Q: What surface of the target is the binder meant to cover?

A: A patch of helices and strands on a DUF4286 domain-containing protein from Bacteroidales, mixing aromatic and other hydrophobic side chains with polar ones. All structures and binding outcomes here are computed rather than measured.

Q: The target sequence is: MLVFNTTFQTDVNEARNFVIWAHEVYIPRALKCEGIKNARLNRILSHKDEKTECFSLQFDVESMANLHKFHISEGKSLSNDLEKIFNEKVVGFSTIMEVIEEC

The starting nanobody is: EVKLVESGGGLVQPGGSLRLSCAASGSISGFLFMGWYRQTPGKQRDLVADIVNEENTYYGDSVKGRFTISRDNTKNTVYLQMNSLKPEDTAVYYCYGDPNLFREYWGQGTQVTVSS

Folding the sequences together gives this model.
């Protein structure tokens, strides 16, 4: 099982708009992709900047092939849409992880 | 800002080989996805190969077994080894990088021509 995590940093004034867009657009479109499951959107509470908010959006990914297909299709489209809507007011950094232990 | 520059294209006979290089002007260690697309006139760009990290690869069906993508983060370079080339592989080849699905970086393209 793989986990695809994206950490977002938003201007504080765009944070609510970003969360709404992620819930209404990003997450539903990603979940339609094969092998992309179980979205979890988190606010990062240890962030201590009054001008920005940080969020983590995670998906379970069944295989690397599923991630590649997402990347070349809906992933590209969603990235373009995010840039058009939020420009530089929302930026992200993605990581792919393997689950090595669950308790 | 990162700029990507392709090299290694050219004219080659069917059955021949070429190695494309994509040199980055900055660090690519933060790039999650890097890869190659190709385009023939009048058509959309087609995925050739995609690589996550230095090990996880994906190939378009028409190039599986013939092409190999690799990346070297210490040299800020992505490679495409193209073997057993066919006339159908003739296209402009574009390097691309996407650090997080939010901002795509593209090269200017390099021409590959496979003909007798």
């Amino acid at each position: 099982m793989l986990v695809f995590n994206t950490t977002f940093q938003t201007d504080v004034n765009e944070a609510r708009n970003f969360v709404i867009w992620a819930h209404e657009v990003y997450i539903p479109r990603a979940l339609k992709c094969e092998g992309i499951k179980n979205a979890r959107l988190n606010r990062i509470l240890s962030h201590k900047d009054e001008k920005t908010e940080c969020f983590s959006l995670q998906f379970d990914v069944e295989s690397m092939a599923n991630l590649h297909k997402f990347h070349i299709s809906e992933g590209k489209s969603l990235s373009n849409d995010l840039e058009k809507i939020f420009n530089e007011k929302v930026v992200g950094f993605s990581t792919i992880m393997e689950v090595i232990e669950e308790c | 800002e990162v700029k990507l520059v392709e090299s290694g294209g050219g004219l080659v006979q069917p059955g021949g080989s070429l190695r494309l290089s994509c040199a980055a002007s900055g660090s690519i260690s933060g790039f999650l996805f890097m890869g190659w697309y190709r385009q023939t006139p009048g058509k959309q760009r087609d995925l050739v190969a995609d690589i996550v990290n230095e090990e996880n690869t994906y190939y378009g069906d028409s190039v599986k077994g013939r092409f190999t993508i690799s990346r070297d983060n210490t040299k800020n370079t992505v490679y495409l080894q193209m073997n057993s080339l066919k006339p159908e592989d003739t296209a402009v080849y574009y390097c691309y990088g996407d650090p997080n699905l939010f901002r795509e970086y593209w090269g200017q393209g390099t021409q590959v021509t496979v003909s007798s």

With each chain numbered sequentially, what does this nanobody touch?

A: Its placement is uncertain, so no contacts can be assigned. Each new design is made from the best design so far and compared with it.

Q: What is your verdict on G30R+D50L, in the binder's CDR1 and CDR2 loops: a help, a hindrance, or neither?

A: A predicted hindrance. It adds a positive charge and removes a negative one, but gives no reliable pose to explain the loss.

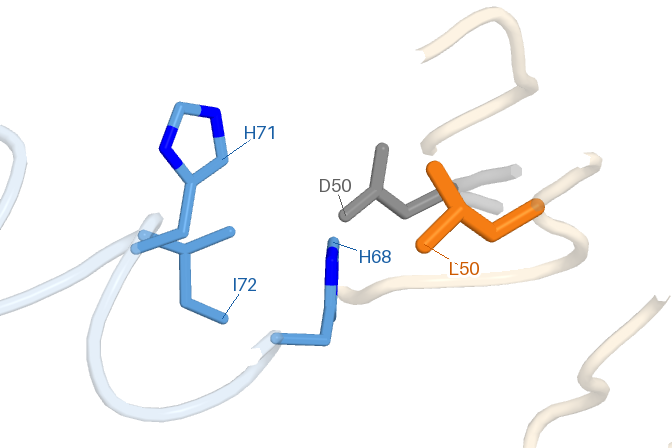
D50L is shown with the old side chain gray, the new one orange, and target His68, His71 and Ile72 blue. These views use one predicted model apiece and draw its polar contacts as dashes; the description keeps to bonds found in a majority of the models.

Q: Any binding penalty from D98L+F102L in CDR3?

A: Yes, a predicted penalty. Leucines replace an acid and an aromatic ring, and the placement stays unresolved.

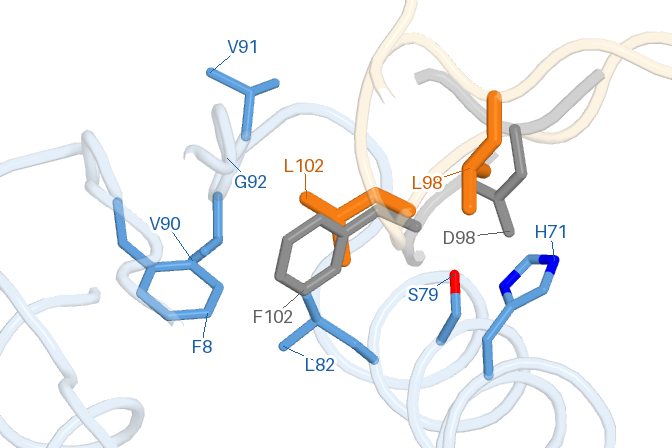
D98L+F102L is shown with target residues including Phe8, His71, Ser79 and Leu82.

Q: Does Y58E+N100S, in CDR2 and CDR3, improve binding?

A: No, it is predicted to be roughly neutral. The pose remains uncertain, and neither substitution is kept.

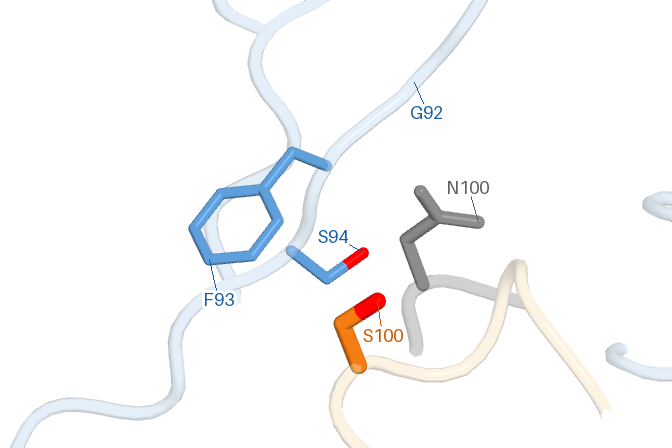
N100S is shown with target Gly92, Phe93 and Ser94.

Q: Is the Y58R+N100S variant a weaker or stronger partner?

A: Weaker, the prediction suggests. Only binder position 58 differs from the previous design, so glutamate seems better tolerated there than arginine, though no trustworthy contacts show why.

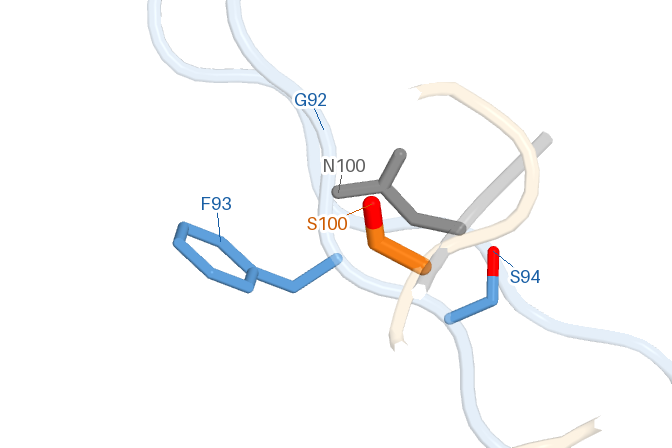
N100S appears beside target Gly92, Phe93 and Ser94.

Q: Is Y58M+D98Y favourable or unfavourable for binding?

A: Unfavourable, as modelled. CDR2 loses a ring and CDR3 gains one, without settling the pose.

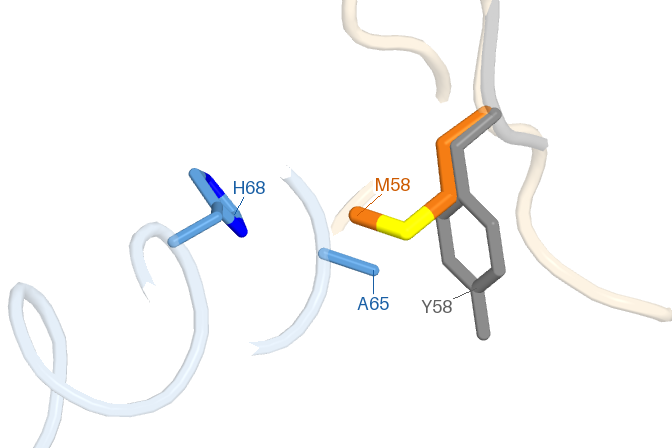
Y58M is shown with target Ala65 and His68, the old binder laid onto the new pose.

Q: Is D50L+R103N a help, a hindrance, or neither?

A: A computed hindrance, with no dependable pose. Both designs containing D50L fare worse, but neither isolates it.

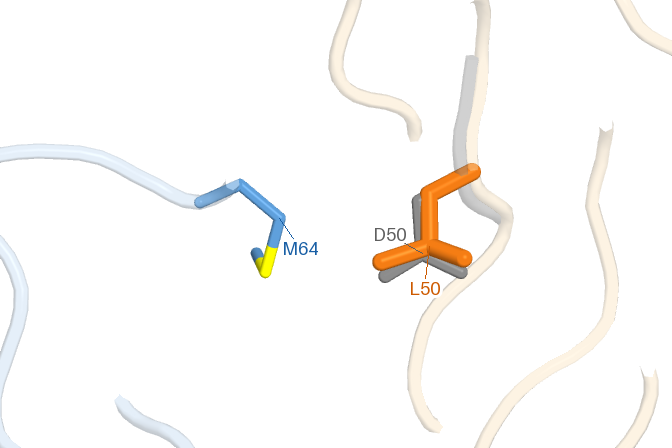
D50L is shown with target Met64, the old binder laid onto the new pose.

Q: Any penalty from Y58N+E104D?

A: Yes, a penalty is expected. Both side chains become smaller, but what they touch is unknown.

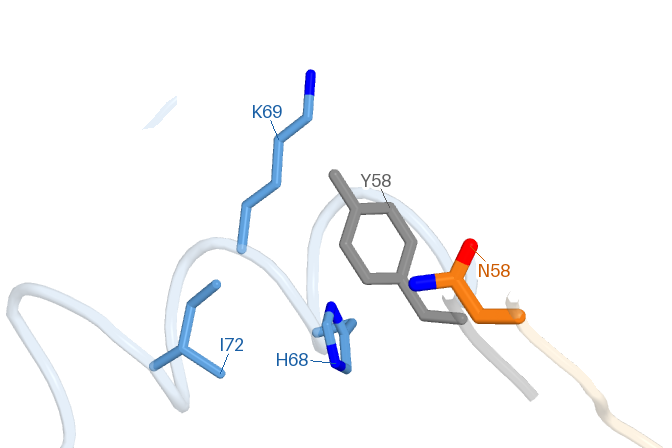
Y58N is shown with target His68, Lys69 and Ile72.

Q: Does F33L+E104D improve binding?

A: No, predicted binding worsens. CDR1 loses a ring and a CDR3 acid shortens, with the placement still in doubt.

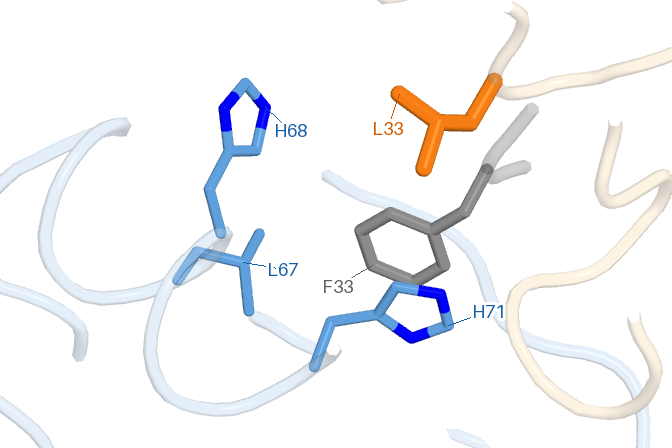
F33L is shown with target Leu67, His68 and His71.

Q: Is Y58R+N100R a weaker or stronger partner?

A: Weaker, by prediction. Two long, positive side chains bring no clear docking arrangement.

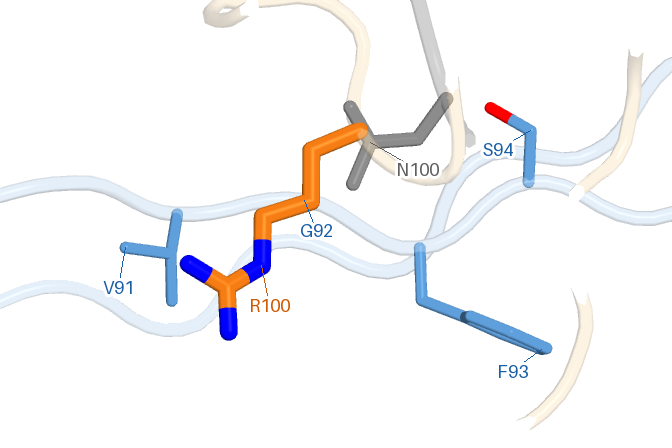
N100R is shown with target Val91, Gly92, Phe93 and Ser94.

Q: Is V52L+E104I favourable or unfavourable?

A: Unfavourable in the model. It adds hydrophobic bulk to CDR2 and CDR3, but the pose is too uncertain to interpret.

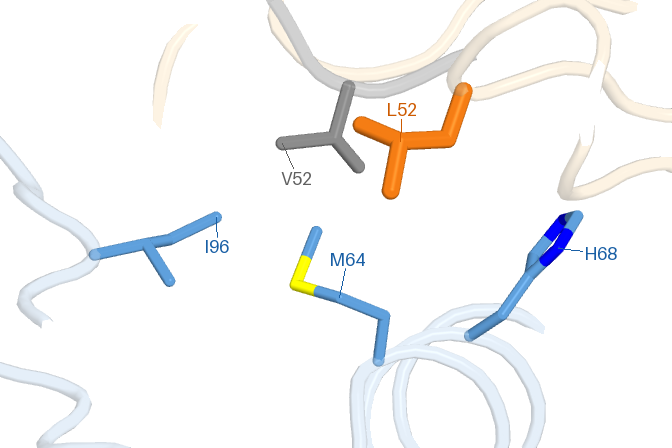
V52L is shown with target Met64, His68 and Ile96.

Q: Your verdict on V52N+N100H: help, hindrance, or neither?

A: Neither, really, as computed. These polar replacements leave the pose unsettled, and the starting nanobody remains the best design so far.

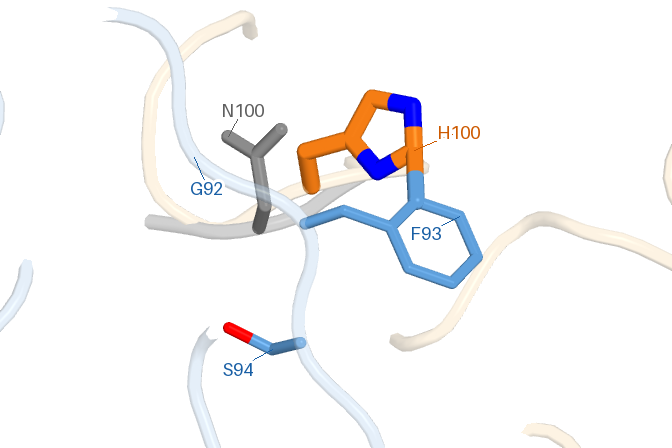
N100H is shown with target Gly92, Phe93 and Ser94.

Q: Any penalty from Y96F+L101M in CDR3?

A: None; it is a large predicted bonus, and both substitutions carry forward. A credible pose now emerges. Binder Phe96 rests against target His71, while binder Met101 nestles among target Phe4, Phe70, His71 and Gly75, its backbone hydrogen-bonding to target Ser79.

Flexible methionine may fit between those rings better than branched leucine, and dropping the tyrosine hydroxyl may ease packing. Since they change together, neither gets sole credit.

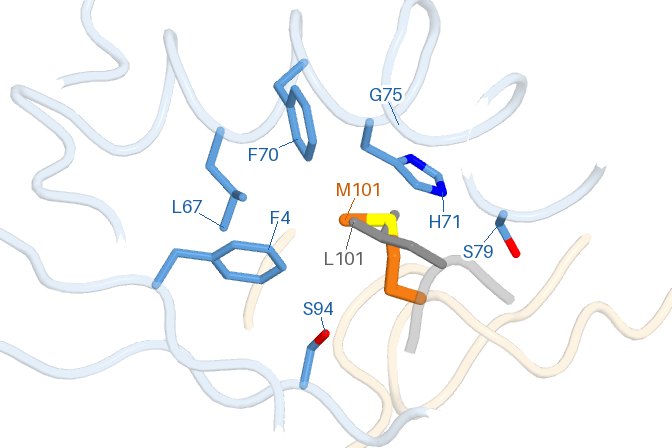
L101M is shown with target residues including Phe4, Phe70, His71 and Ser79.

Q: In that pose, binder Phe33 touches target His71, and binder Val52 touches target Met64 and His68. Does F33H+V52H improve binding?

A: No, modelled binding is worse. Binder His33 only grazes target His71 and Ile72. Binder His52 meets target Met64, Leu67 and His68 and hydrogen-bonds to His71. Binder Asp50 and Asn56 gain contacts with target His68, but binder Asn53 and Asn56 leave target Met64. The new polar contacts apparently do not repay the lost packing.

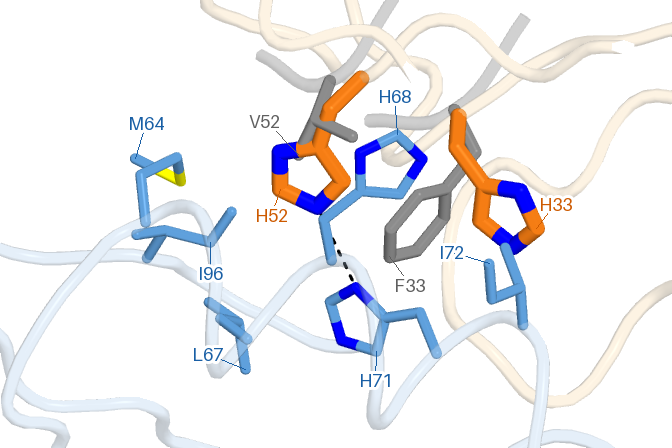
F33H+V52H is shown with target residues including Met64, His68, His71 and Ile72.

Q: V52L+F96Y changes that same valine and the binder ring resting on target His71. Is it a weaker or stronger partner?

A: Weaker, the model suggests. Binder Leu52 keeps target Met64 but loses His68, and the restored Tyr96 merely brushes target His71 and Lys76. Despite some new contacts elsewhere, binder Asn53 leaves target Met64 and Ile96, and binder Tyr58 loses its hydrogen bond to the backbone of target Ala65. Either larger side chain could be nudging the binder out of position.

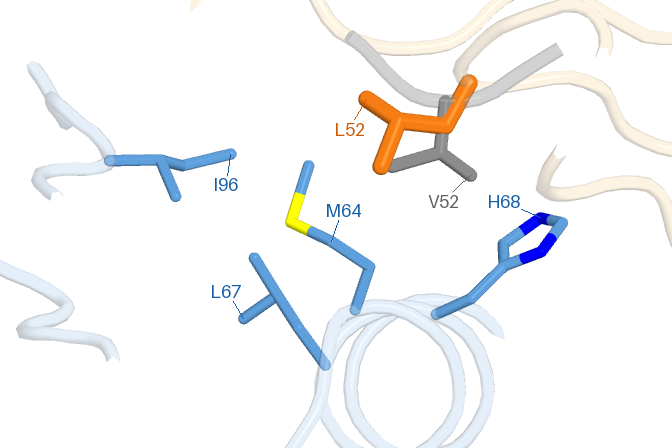
V52L is shown with target Met64, Leu67, His68 and Ile96.

Q: Binder Asp50 hydrogen-bonds to target His68, and binder Met101 lies among target Phe4, Phe70 and His71. Is D50N+M101Y favourable or unfavourable?

A: Strongly unfavourable, by prediction, and the binder can no longer be placed reliably. A neutral amide may partner the histidine less well, or a rigid ring may not fit where methionine does.

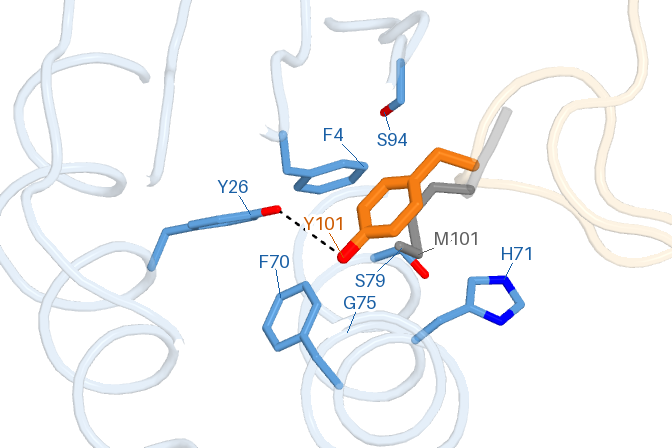
M101Y is shown with target residues including Phe4, Tyr26, Phe70 and His71.

Q: Binder Asn100 touches target Phe93 and makes backbone hydrogen bonds with target Ser94. Binder Phe102 lies against target Thr6, Phe8, Ser79, Leu82 and Gly92. Is N100Y+F102Q a help, a hindrance, or neither?

A: A large predicted help, making this the best design so far, with both substitutions kept. CDR3 rearranges its contacts. Binder Tyr100 takes over much of Met101's former site, touching target Phe4, Tyr26, Phe70, Gly75 and Ser79 and hydrogen-bonding to Tyr26. Binder Met101 moves to where Phe102 was, against target Thr6, Phe8, Leu78 and Leu82, while binder Gln102 hydrogen-bonds to the backbone of target Gly92.

Binder Leu32, Phe33 and Tyr37 also gain contacts with target Phe4, Leu67 and Lys76, respectively. The likely advantage is that both hydrophobic sites stay filled, one now by a ring that also hydrogen-bonds. The credit belongs to the pair.

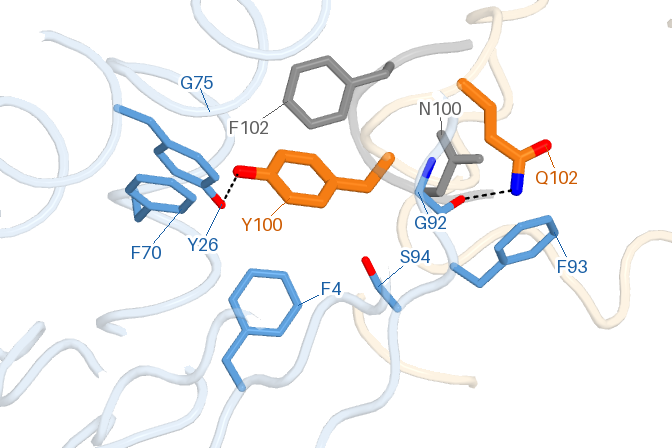
N100Y+F102Q is shown with target residues including Phe4, Tyr26, Phe70 and Gly92, the old binder laid onto the new pose.

Q: Binder Phe33 now leans on target Leu67 and His71, and binder Asn56 on target Met64. Does F33S+N56I improve binding?

A: No, it makes predicted binding far worse. Binder Ser33 hydrogen-bonds to target His71, and binder Ile56 still touches target Met64. Although binder Leu32 gains contacts, binder Val52 loses target Met64 and Leu67, and binder Tyr37 loses target Lys76. Removing the ring plausibly loosens the surrounding packing, though the isoleucine may contribute.

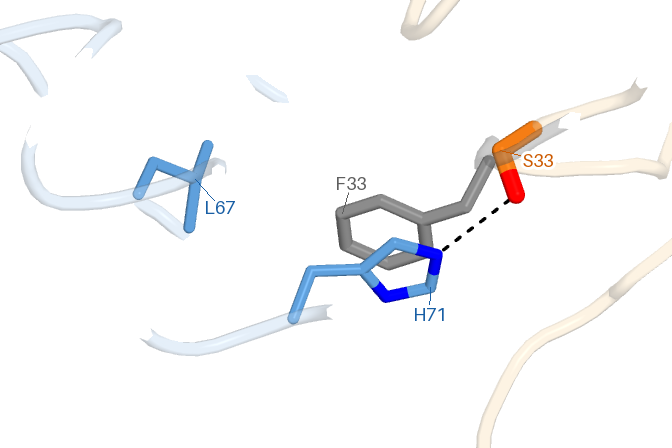
F33S is shown with target Leu67 and His71.

Q: F33R+Y100L replaces that same phenylalanine and the binder tyrosine bonded to target Tyr26. Is it a weaker or stronger partner?

A: Weaker, as computed. Binder Arg33 touches target Ile72 but sits near target Lys76, where the positive charges may repel. Binder Leu100 touches target Phe4 and His71 and makes a backbone hydrogen bond to target Ser94, but reaches neither Tyr26 nor Phe70 on the target. Either change could account for the decline.

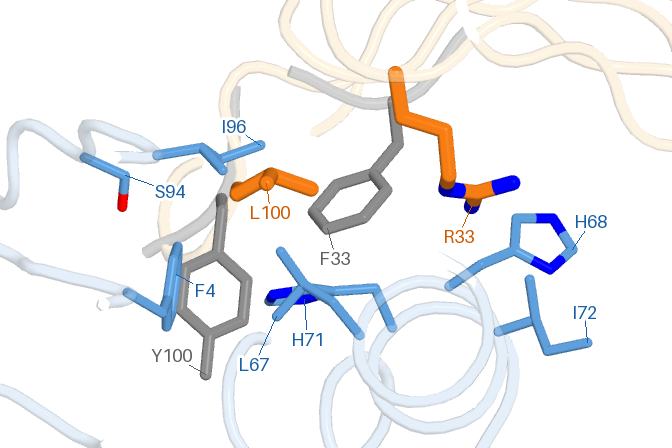
F33R+Y100L is shown with target residues including Phe4, His71, Ile72 and Ser94.

Q: Which design is best overall?

A: The one carrying Y96F+N100Y+L101M+F102Q, predicted to bind far better than the start, with a confidently modelled interface.

Its sequence is: EVKLVESGGGLVQPGGSLRLSCAASGSISGFLFMGWYRQTPGKQRDLVADIVNEENTYYGDSVKGRFTISRDNTKNTVYLQMNSLKPEDTAVYYCFGDPYMQREYWGQGTQVTVSS

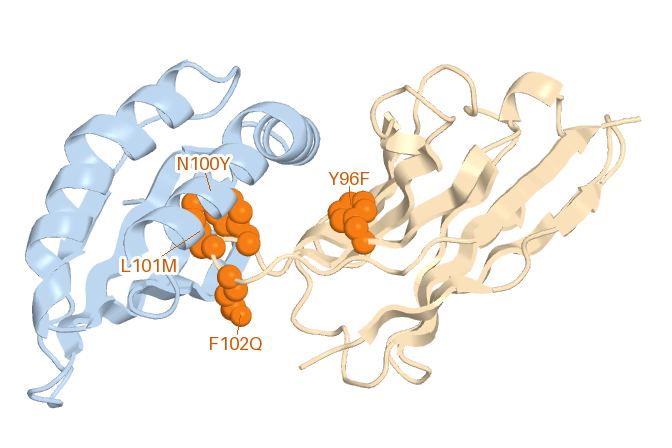
The whole final complex is shown with the target pale blue, the binder pale orange, and side chains that differ from the start as orange spheres.

Q: What does this target want from a binder?

A: The predictions favour a CDR3 that fills two neighbouring hydrophobic sites. Binder position 100 suits a hydrogen-bonding aromatic beside target Phe4, Tyr26 and Phe70, and position 101 a flexible hydrophobic chain beside target Phe8, Leu78 and Leu82. Alongside them, polar Gln102 reaches the target backbone. Binder Phe96 arrives in an improving pair but has no direct contact in the final model, so its role is uncertain.

They also favour keeping a hydrophobic ring at binder position 33 against target Leu67 and His71, and a compact valine at 52 against target Met64, Leu67 and His68. Around this packing, binder Asp50 and Asp98 hydrogen-bond to target His68 and His71, respectively, binder Tyr58 bonds to the backbone of target Met64 and Ala65, and binder Glu104 forms a salt bridge with target Lys76.

The predictions discourage replacing binder Phe33, enlarging Val52, altering those three acids, or putting leucine at 100 or tyrosine at 101. Each caution rests on paired substitutions, so the blame on any single position remains an inference.